# Fitting a helical minibinder to a DUF2383 domain-containing protein

The site on this target, a DUF2383 domain-containing protein, posed a problem of mixed chemistry. Exposed aromatic and aliphatic side chains lay near charged groups and the backbone of a loop, so a binder had to cover nonpolar surface without stranding polar atoms away from water.

Target sequence: MTDMNKEAIAVLNDLIQTSKDGQEGFKTCAEDIKHPQLKSLFVQRSADCATAASELQAAVRSLGGDPETSTSVSGDLHRRWVDVKSMFTGKDEEAVLNEAERGEDHAKKAYQEAMEKITKHNLVGIRDLVERQYHGVQRNHDQVKALRNQARAS

The starting binder had 86 residues and met the target with two helices.

Starting sequence: NIVDFLFKALKEFVDYLEEIFERIARFAKRFLQKLYRKARGNSERALRRYRRLKRFIYSALLDMQARHIQFIRFLRRILRRLRRSQ

The two are predicted to dock like this:
């Protein structure tokens, strides 16, 4: 029981960092994109990430854990490299969508790993929450990829 | 021309550094996860030491990155001046 709660808390905290990384990543995309409809989409996706983080934090508290509150170091490093690379490529619509799609790939992998751990350790108490968020990340990933492909075709 | 080649080389160097920093960050994450599991099963003092080490390692990585980014910006500035003087 206690070991299962420790593992569940670890899984949730990793996803909190993933969601905080997504929140900051989409906020940056919204700031960089000029197209008004894409800007609105990225603002909405940033807000969705913040909601996901809050839901995960509440789950950690219900298990008696100390919820993570910050972005990951990997995400912080990545965002700084995006700024540096933009000095060479610019921040046009395709470049912004490429970085958004890369961030969604990372989030999708993090949720896939979380689902694998939930199955391996039989973490039934957090399965429904994590699975619901995972399906949302898959939908968001597919939407961003389609927009990126449309920008490349233009 | 040689200035255009140097811009391309600098861009490739940036991509290479990004990969190296990502690999270091992944190693640091795995190392710290192992330490956390041991510290959590030990004591509150061990958890406090873990948190201090985590903060130190992450701060060091960000500082190293910042130094490399400053160097890249300096080199790009030099190359831009050389291009304009052609």

All structures and outcomes here were computed by a predictive model, not measured in an assay. At each step, a script made substitutions in the best binder so far, called the parent sequence.

## 1. Phenylalanine in place of Tyr58

Tyr58, on the binder's second helix, rested against target Val73. With phenylalanine there, predicted affinity was about the same, and the parent sequence was kept. The new ring still met Val73, suggesting that the hydroxyl added little in this setting.

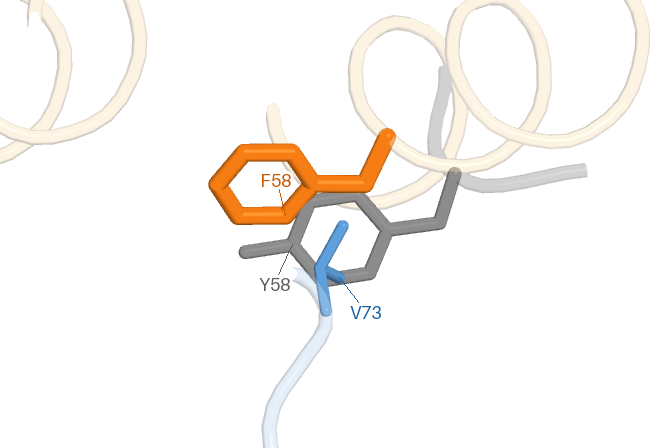
Phenylalanine (orange) in place of binder Tyr58 (gray), with target Val73 (blue). Throughout, dashed lines are the polar contacts of just the one model drawn; some don't hold up in repeat predictions, and the text doesn't count them.

## 2. Aspartate in place of Lys29

Lys29, on the first helix, formed a salt bridge with target Asp14. Predicted affinity rose with aspartate, and the substitution was carried forward. Asp29 hydrogen-bonded to the backbone of target Val73 and Ser74 and to the Ser74 side chain, while leaning on Val73. Binder Glu22 also gained a hydrogen bond to target His78, and binder Ala25 met target Val73. A short carboxylate probably suited the start of this target helix, where backbone NH groups tend to lack partners.

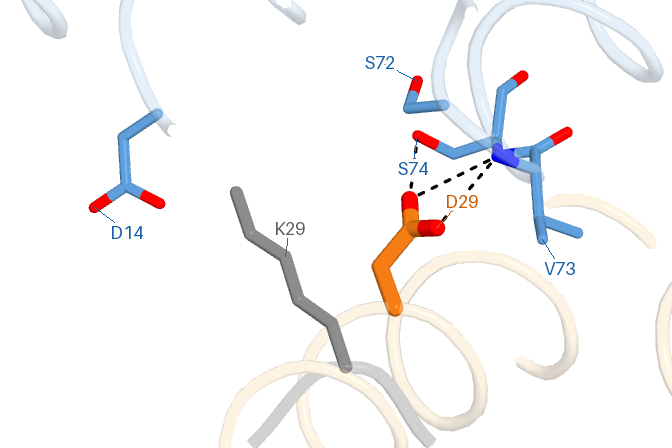
Aspartate in place of Lys29, with target Asp14, Ser72, Val73 and Ser74.

## 3. Valine in place of Gln65

From the second helix, Gln65 hydrogen-bonded to the backbone of target Leu77 and lay against Leu77, Arg80 and Trp81. Valine was predicted to be harmless but was not adopted. It retained contact with Leu77 and Trp81 without the hydrogen bond, so nonpolar packing may have mattered most here.

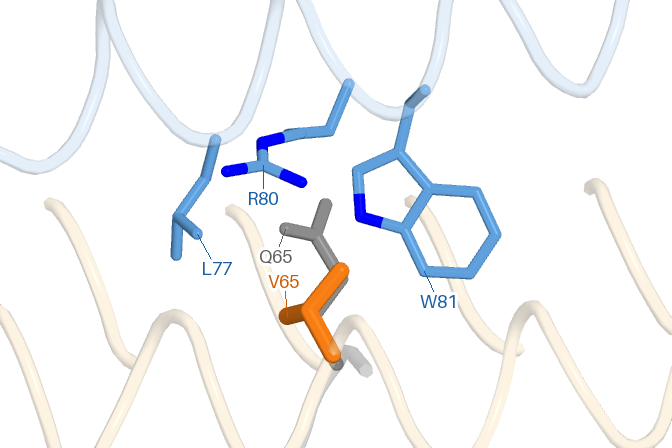
Valine in place of Gln65, with target Leu77, Arg80 and Trp81.

## 4. Methionine in place of Lys11

Lys11, on the first helix, touched target Phe88 and Thr89. Methionine left predicted affinity essentially unchanged, and lysine stayed. Met11 contacted only Phe88, whose ring was apparently served about equally by either long side chain.

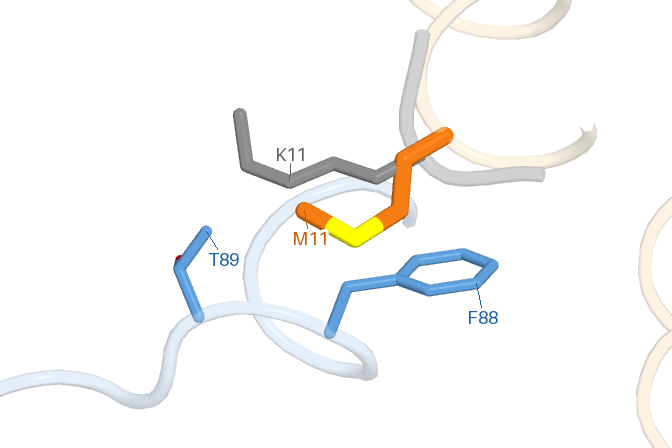
Methionine in place of Lys11, with target Phe88 and Thr89.

## 5. Leucine in place of Arg76

Late in the second helix, Arg76 lay against target Met87 and Phe88 and hydrogen-bonded to the Met87 backbone. Leucine brought no clear predicted gain or loss and was set aside. It preserved the packing, while the binder's own Arg80 took up a hydrogen bond to that backbone, possibly compensating for the one removed.

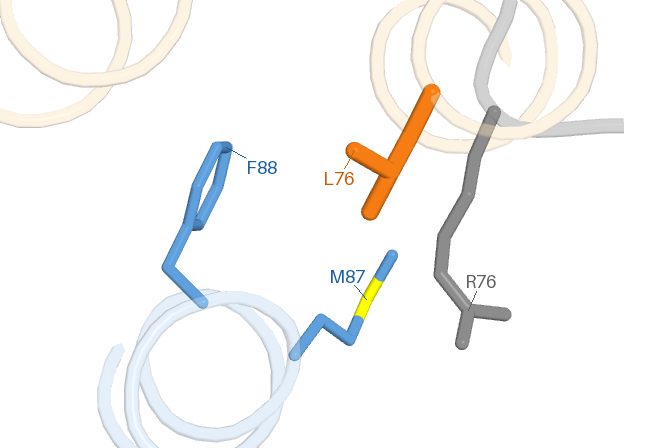
Leucine in place of Arg76, with target Met87 and Phe88.

## 6. Arginine in place of Gln33, glutamate in place of Ile72

Gln33, on the first helix, hydrogen-bonded to target Asp14, and Ile72, on the second, sat against target Trp81, Val84 and Phe88. Predicted affinity fell sharply with the pair, which was discarded. No reliable bound arrangement emerged, leaving the new contacts unknown. Burying a carboxylate against nonpolar side chains was a plausible cause, although this step did not separate the substitutions.

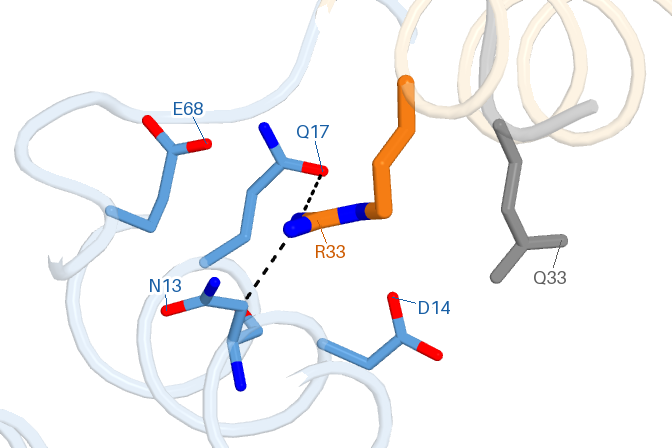
Arginine in place of Gln33, with target Asn13, Asp14, Gln17 and Glu68.

## 7. Arginine in place of Tyr36

Near the end of the first helix, Tyr36 made a hydrogen bond to target Asn13. Arginine produced a large predicted gain and entered the parent sequence. It lay along Asn13 and formed a salt bridge with target Glu68, while binder Arg37 settled against target Ala10. A long, positive side chain likely complemented this acidic region better than a neutral phenol.

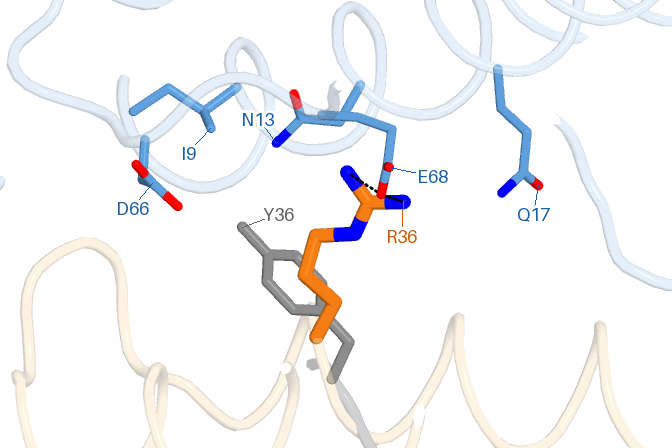
Arginine in place of Tyr36, with target Ile9, Asn13, Gln17, Asp66 and Glu68.

## 8. Arginine in place of Gln65

Gln65 still sat among target Leu77, Arg80 and Trp81, bonded to the Leu77 backbone. Arginine was predicted to impair binding severely, so glutamine remained. The binder could not be placed with confidence. Since the smaller, neutral valine had been tolerated, excess bulk or repulsion from target Arg80 seemed a likely explanation.

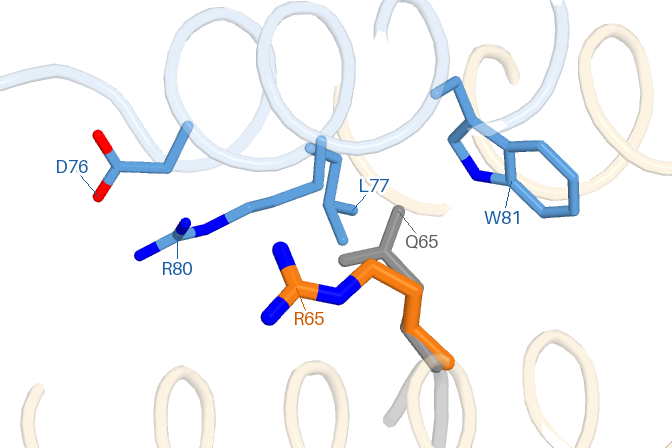
Arginine in place of Gln65, with target Asp76, Leu77, Arg80 and Trp81.

## 9. Histidine in place of Arg51

Arg51, early in the second helix, formed a salt bridge with target Asp66. Predicted affinity held steady with histidine, and the parent sequence stood. His51 only grazed Asp66, which suggested that this ion pair contributed little, as is common where water competes for the charges.

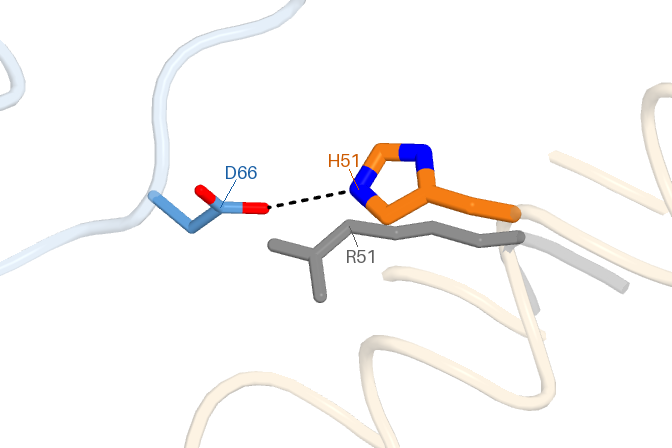
Histidine in place of Arg51, with target Asp66.

## 10. Arginine in place of Lys11, proline in place of Arg73

Lys11 touched target Phe88, and Arg73, on the second helix, touched target Met87. Together the substitutions gave a predicted loss, and neither was kept. Both new residues retained those partners, but packing shifted nearby: binder Ile72 left target Trp81 and met Phe88, and binder Gln65 stopped packing against target Arg80. Proline lacks the backbone NH that a helix uses and may have distorted this one, though its effect was not isolated.

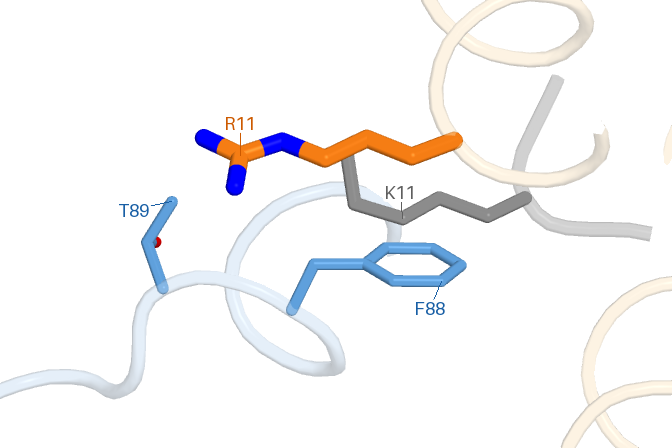
Arginine in place of Lys11, with target Phe88 and Thr89.

## 11. Glycine in place of Ala25

Ala25, on the first helix, pressed against target Val73 and Ser74. Predicted affinity was much higher with glycine, and this variant became the parent sequence. Gly25 itself only skimmed target Val73, Ser74 and Leu77. However, binder Val14 gained a backbone hydrogen bond with target Trp81 and contact with Val84, and binder Ala28 reached target Val73, while binder Asp29 and Gln65 gave up some packing. Glycine usually destabilizes a helix, but removing the methyl group may have let this one seat more closely.

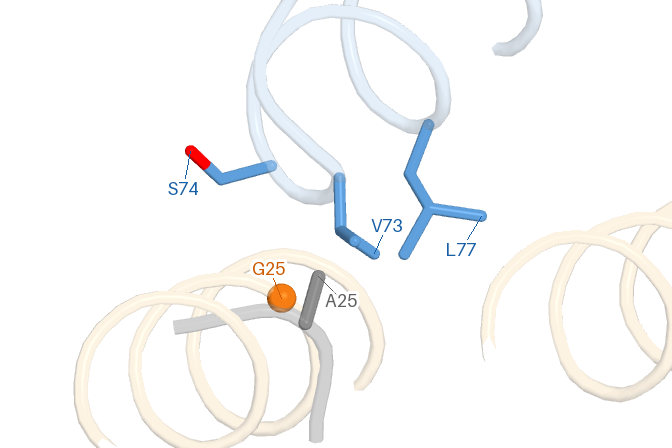
Glycine in place of Ala25, with target Val73, Ser74 and Leu77.

## 12. Glutamate in place of Lys11, arginine in place of Glu18

On the first helix, Lys11 lay against target Phe88, while Glu18 touched target Trp81 and formed a salt bridge with Lys85. Reversing both charges was predicted to be very harmful, and the variant was dropped. Glu11 kept the Phe88 contact and paired with Lys85. Arg18 still touched Trp81 but lay near target Arg102, and binder Val14 lost its backbone hydrogen bond. Repulsion between the arginines may have contributed, although either substitution could have been costly.

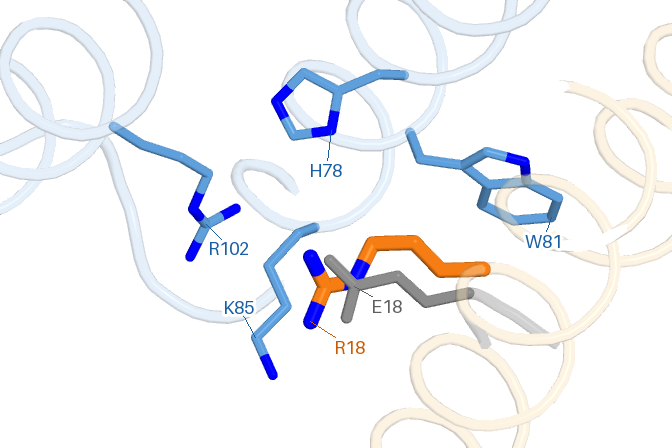
Arginine in place of Glu18, with target His78, Trp81, Lys85 and Arg102.

## 13. Proline in place of Leu10, tyrosine in place of Arg36

Leu10, early in the first helix, contacted target Phe88, while Arg36 met target Asn13 and paired with Glu68. The combination caused a large predicted loss and went no further. Pro10 still touched Phe88, and Tyr36 hydrogen-bonded to Asn13 without replacing the salt bridge. Undoing step 7 probably explained part of the loss, and proline may also have disturbed the helix.

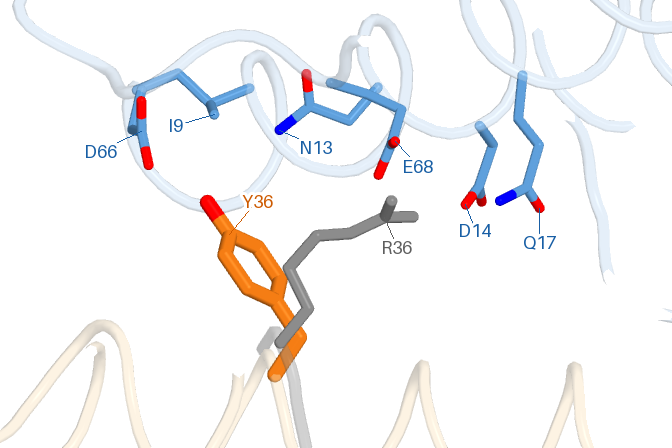
Tyrosine in place of Arg36, with target residues including Asn13, Asp14 and Glu68.

## 14. Serine in place of Glu18, tryptophan in place of Leu61

Glu18 engaged target Trp81 and Lys85, whereas Leu61, on the second helix, scarcely reached target Val73 and Leu77. Predicted affinity was far lower, and the parent sequence was retained. Ser18 kept the Trp81 contact but offered Lys85 a hydrogen bond instead of a salt bridge. Trp61 pressed against Leu77, and binder Val14 and Tyr58 lost hydrogen bonds to the target. The missing charge, the added bulk or both could have unsettled the fit.

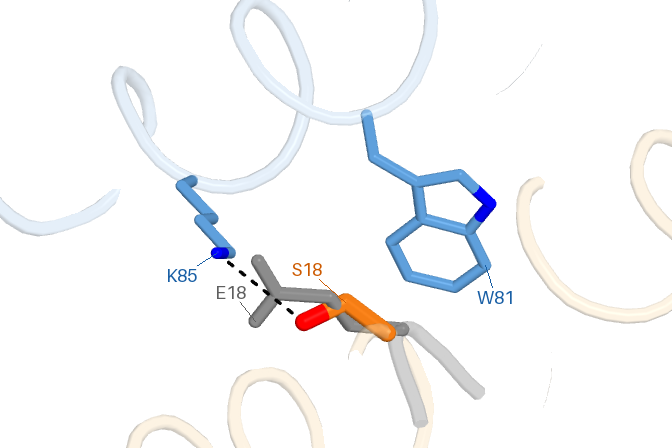
Serine in place of Glu18, with target Trp81 and Lys85.

## 15. Isoleucine in place of Arg40

Arg40, in the loop between the binder's helices, had no lasting contact with the target. Predicted affinity hardly moved with isoleucine, so the parent sequence did not change. Ile40 nestled against target Lys6, Ile9 and Ala10, while binder Gln65 lost a hydrogen bond to target Arg80. The contacts did not establish why the added packing brought no benefit.

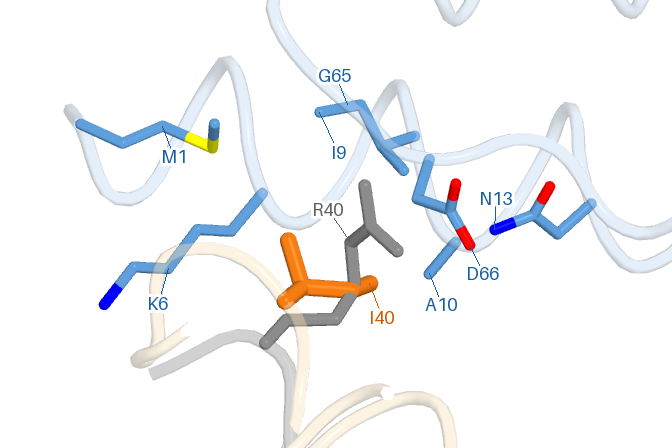
Isoleucine in place of Arg40, with target residues including Lys6, Ile9 and Ala10.

## 16. Isoleucine in place of Val14, phenylalanine in place of Glu18

Val14 fitted among target Trp81, Val84 and Phe88, with a backbone hydrogen bond to Trp81. Glu18 touched that tryptophan and paired with target Lys85. The substitutions were predicted to impair binding and were not retained. Ile14 preserved the packing but lost the hydrogen bond, and Phe18 met target His78, Trp81 and Lys85 without a salt bridge. Extra nonpolar surface apparently did not repay the lost polar interactions, though each substitution's share was unknown.

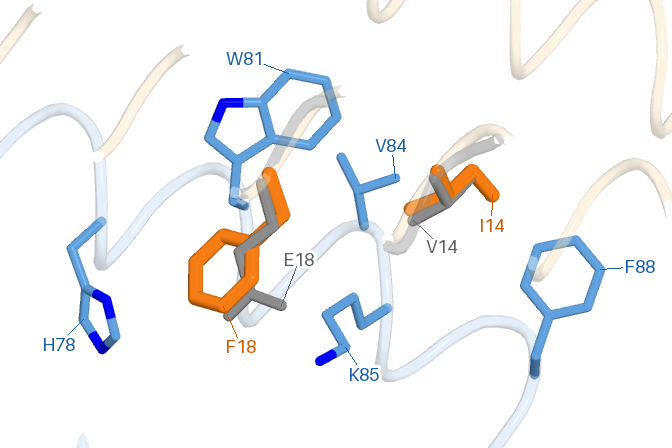
Isoleucine in place of Val14 and phenylalanine in place of Glu18, with target His78, Trp81, Val84, Lys85 and Phe88.

## 17. Arginine in place of Gln33, isoleucine in place of Arg40

Gln33 now only brushed target Asp14, and Arg40 still lacked a stable partner. Predicted affinity rose, and both substitutions were carried forward. Arg33 formed a salt bridge with Asp14, and Ile40 again covered target Lys6, Ile9 and Ala10. Because isoleucine alone had been neutral on the same parent sequence, the gain seemed to require Arg33, either by itself or with Ile40. This also made glutamate at binder position 72 the likelier cause of the loss in step 6.

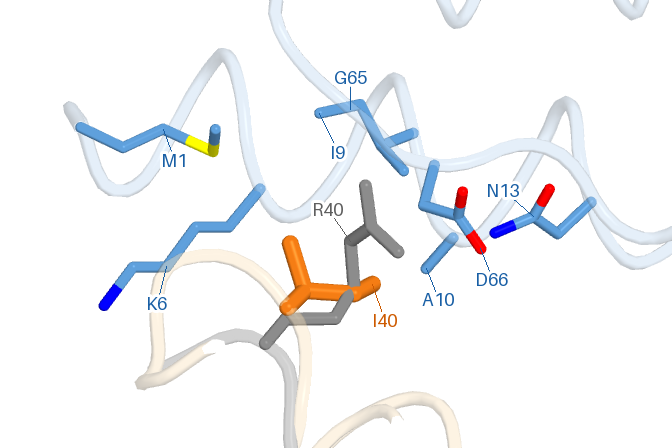
Isoleucine in place of Arg40, with target residues including Lys6, Ile9, Ala10 and Asn13.

## 18. Aspartate in place of Gly41

Gly41, in the binder's loop, made only glancing contact with target Met1 and Lys6. Predicted affinity fell with aspartate, and glycine stayed. Asp41 formed a salt bridge with Lys6, but distant contacts shifted in both directions, and binder Val14 lost its backbone hydrogen bond. The local contacts did not explain the loss; perhaps the loop needed a conformation most accessible to glycine.

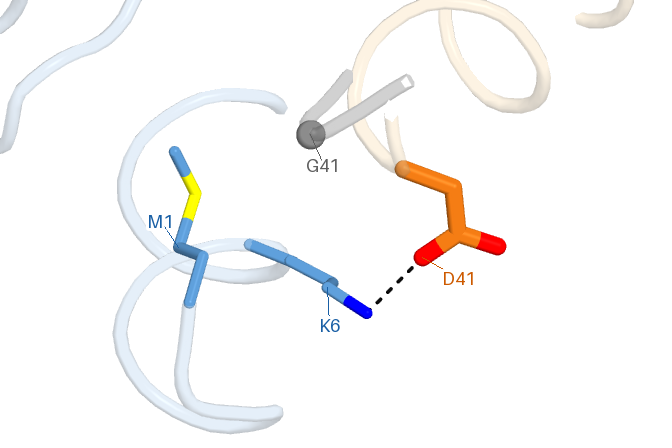
Aspartate in place of Gly41, with target Met1 and Lys6.

## 19. Aspartate in place of Ala66

Ala66, on the second helix, had no consistent target partner. Aspartate was predicted to be harmless and was not adopted. It formed a salt bridge with target Arg80 as binder Leu62 lost contact with that residue, so one interaction may simply have replaced another.

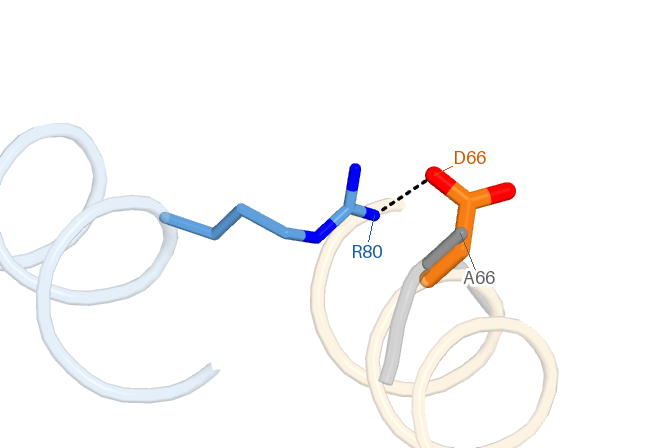
Aspartate in place of Ala66, with target Arg80.

## The final design and what the target favored

The best design came from step 17, with predicted affinity far higher than at the start. It carried glycine in place of Ala25, aspartate in place of Lys29, arginine in place of both Gln33 and Tyr36, and isoleucine in place of Arg40.

Final sequence: NIVDFLFKALKEFVDYLEEIFERIGRFADRFLRKLRRKAIGNSERALRRYRRLKRFIYSALLDMQARHIQFIRFLRRILRRLRRSQ

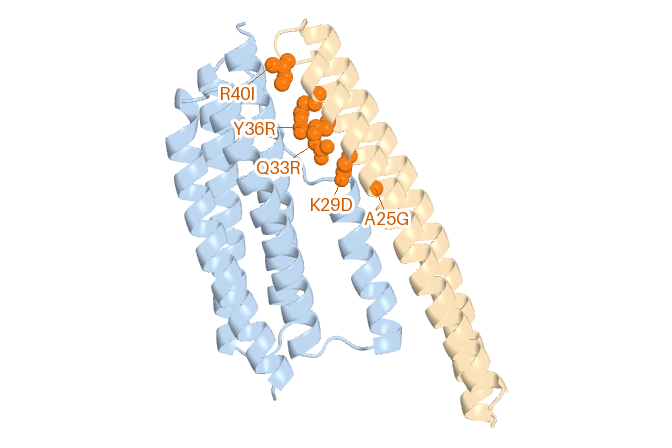
The final complex, with the target in pale blue, the binder in pale orange and the side chains that differ from the start as orange spheres.

The predictions favored keeping a nonpolar face over target Trp81, Val84 and Phe88, supplied by binder Leu10, Val14, Leu17, Phe21, Ile69 and Ile72. Beside it, binder Glu18 paired with target Lys85. Every variant replacing that glutamate had lower predicted affinity, although each carried another substitution too.

The predicted gains lay further along the first helix. Opposite target Val73 and Ser74, the preferred binder residues were glycine at 25 and a short hydrogen-bond acceptor, aspartate, at 29. Opposite target Asp14 and Glu68, they were arginines at 33 and 36, the former alongside isoleucine at 40. On the second helix, position 58 accepted tyrosine or phenylalanine, and position 65 accepted neutral glutamine or valine.

The predictions disfavored arginine at binder position 65 and aspartate at 41. Less certainly, because the evidence came from paired substitutions, they argued against proline within the helices, an acid at 72 and a positive charge at 18. An added salt bridge was not enough in itself: the favored designs matched the target's charges and exposed backbone while keeping its nonpolar patch covered.